Redesign of a Minibinder Against a Bacterial Cupin

The surface covered by the binder consisted of a helix near the target's C-terminus, the tail beyond it, and an adjacent strand and loops near the N-terminus. The target was a bacterial Cupin 2 conserved barrel domain-containing protein, and the binder a 90-residue minibinder.

Target sequence: MREQKENMPVAMEQPGFKLLSPGAWGGMVVEYCECTERIDLGPMMEGLPDDKCPCPHWGYMLKGALHLQYADGTEEVIKDGDLYYMPEGHTGWFEPRSAMIIFSPEAEQKVVAEHIAKKMQG

Starting binder sequence: GKDKKKIEKLGKELKKKIKSGKYSKKEIDALNKAFAEDVKKIVEKTDDKDVMRLALNTAVPLALETIDRYGPAPAGYLFALMFFIKKKLQ

Backbone model:
């Protein structure tokens, strides 16, 4: 299976942030993430355990950088050219003009998506 | 008002289609997109925060139903709408 970026559906979008996905391939949600501005992940993670994402991610950083903080206090920077494994229990922020490819287990990613949707209730 | 009734009608119609099981993931994505576009037009033109809150609270259950039945990917246009409304409410 394969897909071009321009053919991927929008999975999530907000000012300065876009997430594209063709869905799950082999039990992994496939995502293309890009942002034009600095994007703080903290607000979306608020209310999850330790206010951090419980979904692990694997992938490749295409441009820019993602600054991570883990529940145990560990910090990490994933920058352009990195292959990465991002364990559960992370939050952080994207530098402006960042892009990455993300693979995530479907069950854990579904929990995160449901959380974000529930947080949007007014 | 007229805007609230339209949003409620659009939401009920879409929820029925999502729950029916008659549509593919790709078709659900397109239906969610059409809903988001129609409701965004209403939200863009209104100053009434009660209309905005109704639109938000209509979109959230549709996103949850989509995620439950089809996974998170075809809910993307609903998330885009929710973030747009949330920004306008602030």

Initially, the binder's third and fourth helices lay against the target's Ala113, Ile116, Ala117 and Met120, a nonpolar strip bordered by Lys110, Glu114 and Lys118. Each step made two swaps in the parent sequence, meaning the best binder so far. Nothing was measured: all structures and effects on binding were computed predictions.

1. The first step put methionine in place of Lys4, which had no stable target contact, and arginine in place of Tyr77, which grazed the target's Val10. For predicted binding, the pair was detrimental and was discarded. Arg77 rested on the target's Pro9 and Met4 stayed off the interface, so the contacts did not explain the loss.

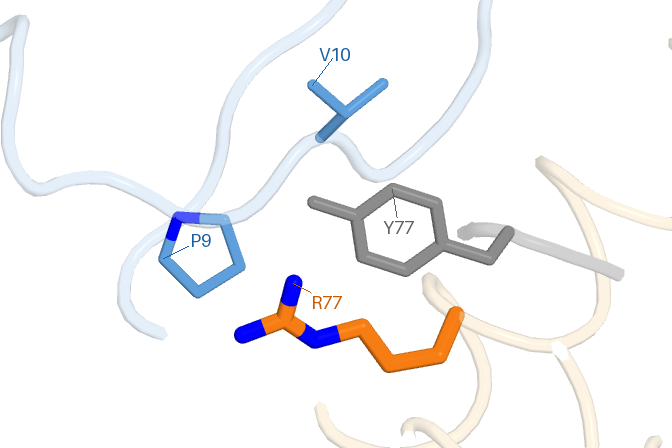
Arginine (orange) in place of Tyr77 (gray), with the target's Pro9 and Val10 (blue). Each close-up shows one of several predicted models, with close polar atoms joined by dashes; some don't hold up in repeat predictions, and the text doesn't count them.

2. Phenylalanine went in place of Val60, which lay against the target's Met120 and Gln121, and proline in place of Ala73, which met its Gly23. The computed result was far weaker binding. The binder could no longer be placed reliably; crowding by the ring or stiffening of the loop may have been responsible.

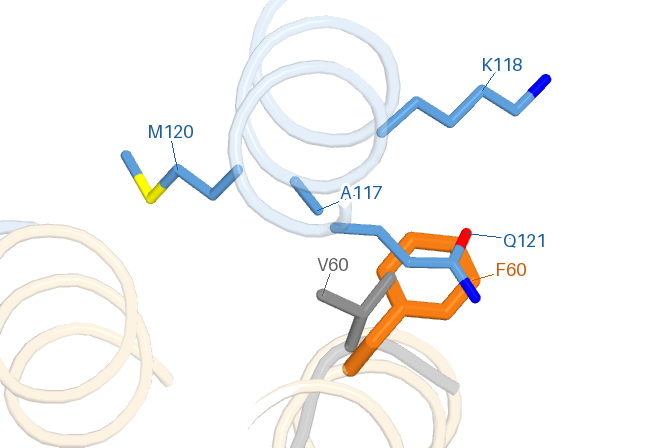
Phenylalanine in place of Val60, with the target's Met120 and Gln121.

3. Tyrosine was put in place of both Pro72, which brushed the target's Ala113, and Pro74, which made no lasting contact. Predicted binding rose, and this became the parent sequence. Tyr72 lay against the target's Ala11, Leu19, Val29, Glu31, Gln109 and Ala113, hydrogen bonding to Glu31, while Tyr74 skimmed its Pro9 and Pro22. Filling the space between the target's strands and helix probably outweighed a few contacts lost elsewhere, although neither swap was tested alone.

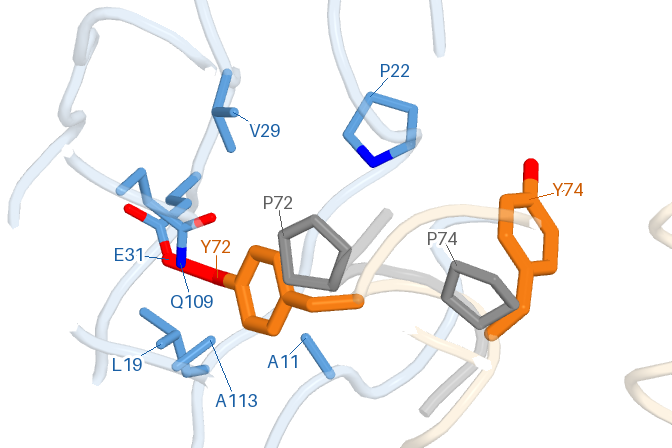
Tyrosines in place of Pro72 and Pro74, with the target's Ala11, Pro22, Glu31 and Gln109.

4. Leucine went in place of Ala80, which grazed the target's Glu13, and tyrosine in place of Phe83, which covered its Met12, Gln14 and Met120. Carrying both, the binder was predicted to bind worse than the parent sequence. Leu80 settled on Glu13, but Tyr83 lost Met12. Perhaps a hydroxyl suited the methionines poorly, or leucine was a poor neighbour for the acid.

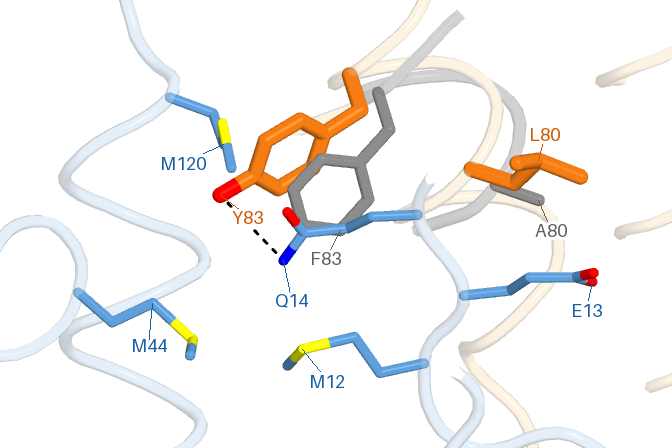
Tyrosine in place of Phe83 and leucine in place of Ala80, with the target's Met12, Glu13 and Met120.

5. This step placed aspartate in place of Asn57, which hydrogen bonded to the target's Gly122 backbone, and glycine in place of Phe79, which sat on its Met12, Ile116 and Ala117. Binding was expected to be far weaker than that of the parent sequence. The hydrogen bond disappeared, Gly79 held no contact, and the binder's Phe83 left both target methionines. Glycine probably opened a cavity and loosened its helix.

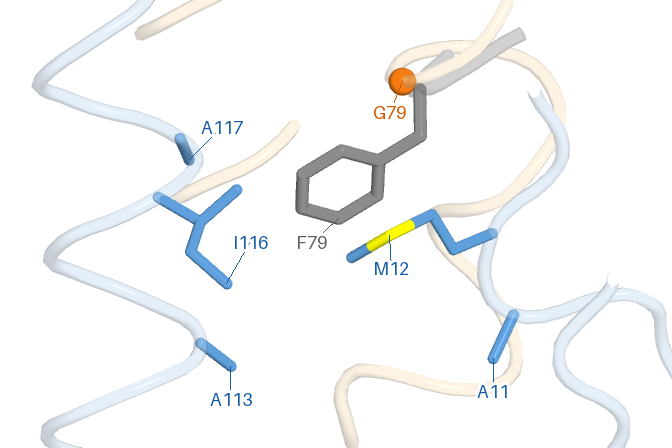
Glycine in place of Phe79, with the target's Met12, Ile116 and Ala117.

6. Lysine went in place of Asp68, which formed a salt bridge with the target's Lys110 but lay near its like-charged Glu114, and tyrosine in place of Phe79, on the nonpolar strip. As far as modelled binding went, the pair was neutral, and the parent sequence stood. Tyr79 kept the ring's contacts and hydrogen bonded to the target's Ala113 backbone, whereas Lys68 lost the bridge. The two effects may have cancelled.

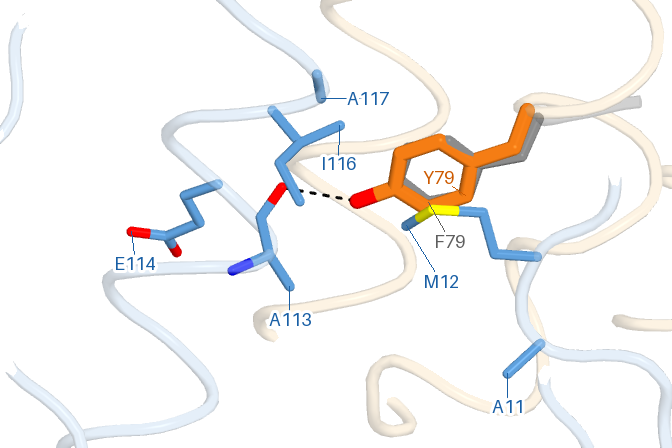
Tyrosine in place of Phe79, with the target's Met12, Ala113 and Ile116.

7. Alanine was tried in place of Val60, beside the target's Met120 and Gln121, with lysine in place of Tyr72, the partner of its Glu31. Calculation gave much weaker binding. Lys72 formed a salt bridge with Glu31 but otherwise retained only Ala113, and Ala60 no longer reached Met120. The charge pair apparently could not offset the lost nonpolar packing.

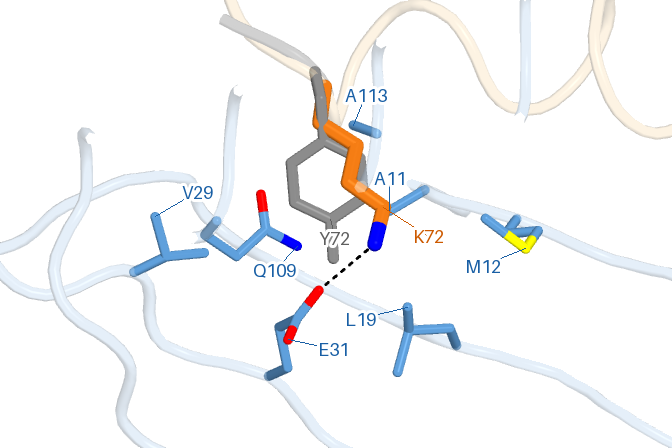
Lysine in place of Tyr72, with the target's Glu31 and Ala113.

8. Glutamine went in place of Phe83 and asparagine in place of Lys86, both of which had leaned on the target's Met120. Predicted binding dropped sharply. Asn86 hydrogen bonded to the Met120 backbone, but Gln83 made only glancing contacts, and the binder's Leu56 and Val60 lost Met120. This suggested that the methionine needed nonpolar cover.

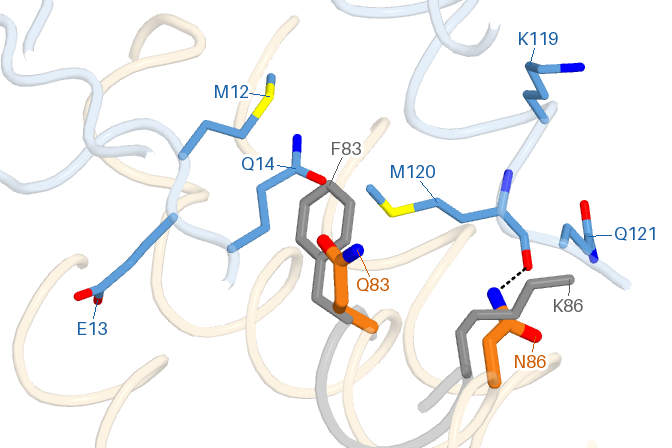
Glutamine in place of Phe83 and asparagine in place of Lys86, with the target's Gln14 and Met120.

9. Tryptophan was put in place of both Tyr72, between the target's strands and helix, and Phe79, on its Met12, Ile116 and Ala117. So altered, the binder was modelled as binding far worse than the parent sequence. Trp79 kept those contacts, but Trp72 lost the target's Leu19 and Val29, and the binder's Ile67 left the target's Lys110 and Ala113. The larger rings may have propped the helices apart.

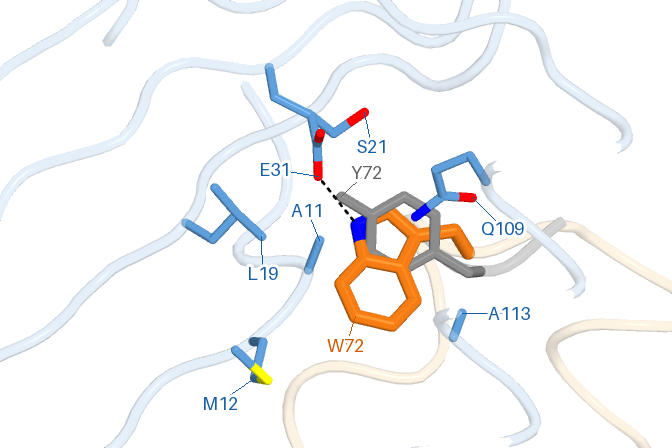
Tryptophan in place of Tyr72, with the target's Ala11, Met12 and Glu31.

10. Phenylalanine went in place of Ile67, which touched the target's Lys110 and Ala113, and methionine in place of Tyr72, which bonded to its Glu31. Expected binding fell far below that of the parent sequence. No dependable arrangement of the complex emerged, leaving no contacts from which to infer a cause.

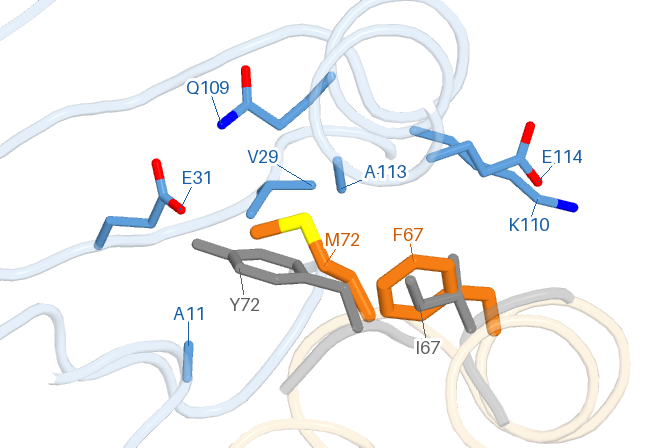
Methionine in place of Tyr72 and phenylalanine in place of Ile67, with the target's Glu31, Lys110 and Ala113.

11. Lysine was introduced in place of both Glu8, which lacked stable target contacts, and Ala80, which brushed the target's Glu13. For predicted binding, the pair was beneficial, and it entered the parent sequence. Lys80 still only brushed Glu13, while the binder's Met82 gained the target's Ala117. The contacts explained little, though longer-range attraction to the glutamate was plausible.

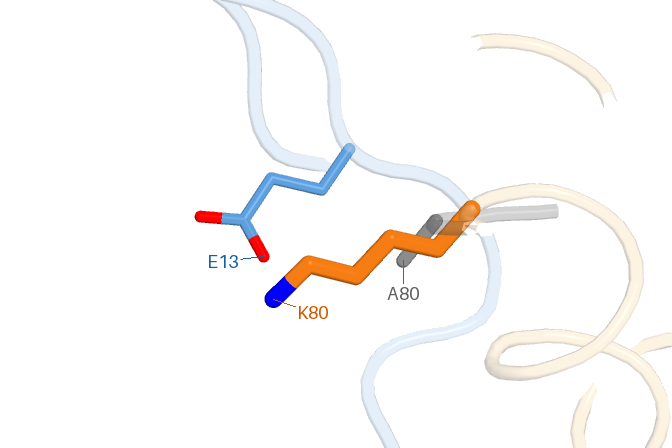
Lysine in place of Ala80, with the target's Glu13.

12. Phenylalanine went in place of both Asn57 and Tyr72, which hydrogen bonded to the target's Gly122 and Glu31, respectively. The computation returned weaker binding. Phe57 rested on the target's Gln121 and Phe72 kept much of the earlier packing, but both bonds were gone and the binder's Val60 lost the target's Met120. Any of these losses could have contributed.

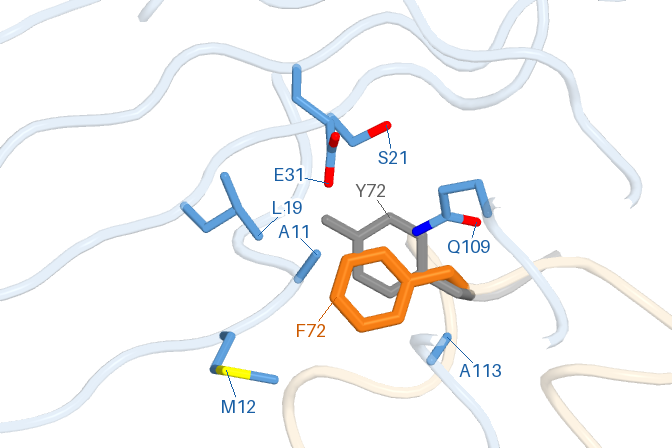
Phenylalanine in place of Tyr72, with the target's Leu19, Glu31 and Gln109.

13. Isoleucine was tried in place of Tyr72, which spanned the target's strands and helix, with leucine in place of Phe83, which covered its Met12, Gln14 and Met120. Modelled binding fell steeply. Ile72 touched only the target's Ala11 and Ala113, and Leu83 only Met120. The likely cost was reduced packing with no side-chain hydrogen bond in return.

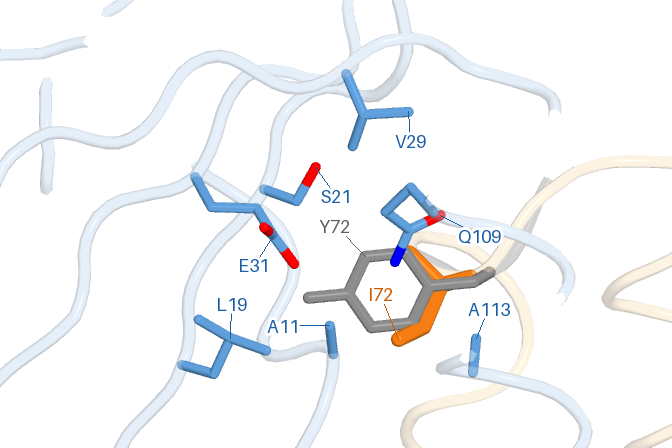
Isoleucine in place of Tyr72, with the target's Ala11 and Ala113.

14. Phenylalanine went in place of both Ile67, then on the target's Lys110, Ala113 and Glu114, and Tyr74, on its Pro9. With these swaps, the binder was predicted to bind far worse than the parent sequence. Phe74 kept Pro9, but Phe67 traded Lys110 for the target's Ala117, which the binder's Leu64 and Met82 both lost. The ring probably crowded its neighbours.

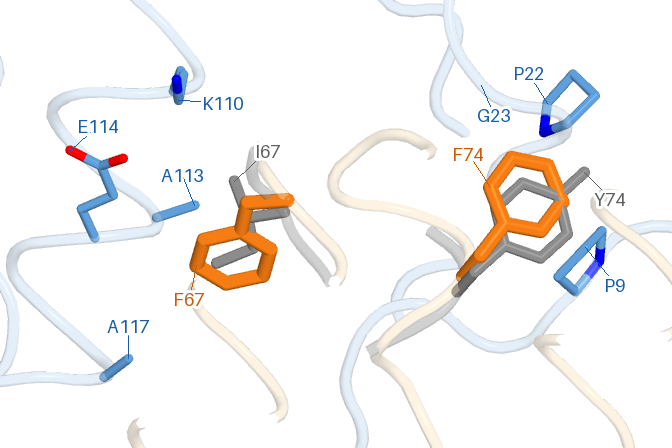
Phenylalanines in place of Ile67 and Tyr74, with the target's Pro9, Ala113 and Ala117.

15. Isoleucine was put in place of Leu64, which lay on the target's Glu114, Ala117 and Lys118, and proline in place of Asp68, which paired with its Lys110. The variant was expected to bind much more weakly than the parent sequence. Ile64 lost Ala117 and the salt bridge vanished. Proline, lacking a backbone amide hydrogen, may also have distorted the third helix.

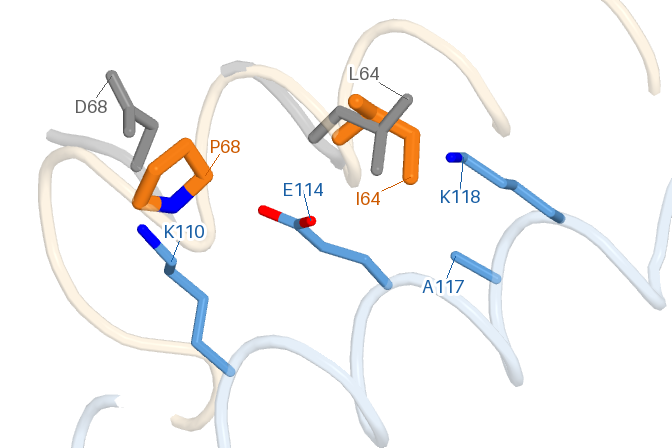
Isoleucine in place of Leu64 and proline in place of Asp68, with the target's Lys110, Glu114 and Ala117.

16. Threonine went in place of Tyr72, the partner of the target's Glu31, and tyrosine in place of Phe79, on its Met12, Ile116 and Ala117. In terms of predicted binding, the pair was beneficial and was carried forward. Thr72 touched fewer residues but hydrogen bonded to the target's Gln109, while Tyr79 kept its packing and bonded to the target's Ala113 backbone. These bonds to one helix plausibly repaid the lost ring, though neither swap was isolated, since Tyr79 had accompanied Lys68 in step 6.

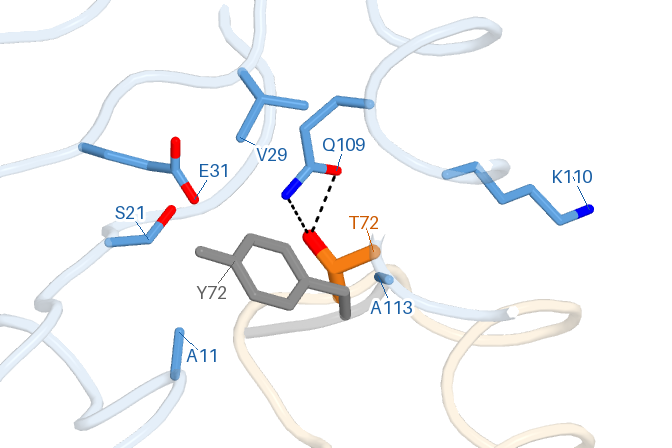
Threonine in place of Tyr72, with the target's Gln109 and Ala113.

17. Phenylalanine was tried in place of Asn57, bonded to the target's Gly122, with arginine in place of Leu64, which lay on its Glu114 and Lys118. Computed binding was far weaker, and the complex had no reliable geometry. Losing the hydrogen bond or setting a positive charge near Lys118 might have been the cause.

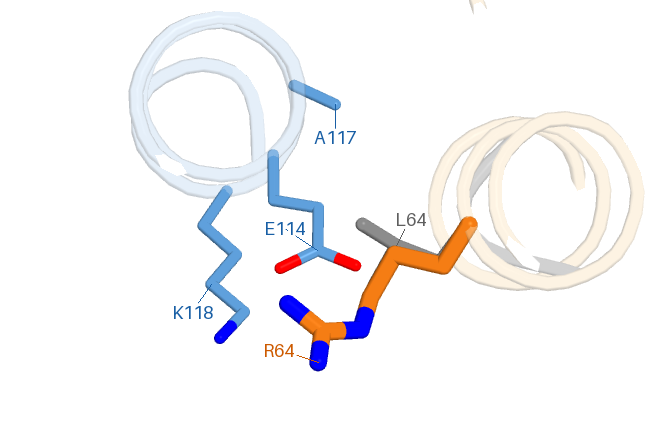
Arginine in place of Leu64, laid onto the earlier design's pose, with the target's Glu114, Ala117 and Lys118.

The best design was that of step 16, which differed from the start by Lys8, Thr72, Tyr74, Tyr79 and Lys80. Its interface was modelled with confidence, and it was predicted to bind far better than the starting binder.

Final binder sequence: GKDKKKIKKLGKELKKKIKSGKYSKKEIDALNKAFAEDVKKIVEKTDDKDVMRLALNTAVPLALETIDRYGTAYAGYLYKLMFFIKKKLQ

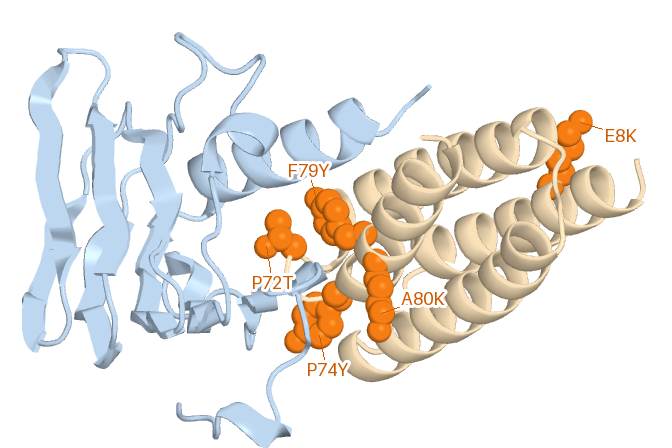
The final complex, with the target pale blue, the binder pale orange and side chains that differ from the start as orange spheres.

Although paired swaps left individual contributions uncertain, the predictions favored nonpolar cover for the target's helix and Met12. On the binder, this meant aliphatic side chains at 56, 60, 64 and 67, methionine at 82, phenylalanine at 83 and a single aromatic ring at 79, where tyrosine could also bond to the target's backbone. Around this core they favored Asn57 against the target's tail, Asp68 by its Lys110, Tyr74 on its Pro9, Lys86 on its Met120 and possibly Lys80 near its Glu13. Position 72 fared best with a hydroxyl, from tyrosine or, alongside Tyr79, threonine. They disfavored variants with rings at 57, 60 or 67, arginine at 64, proline at 68, glycine at 79, tryptophans at both 72 and 79, or a smaller or more polar side chain at 83.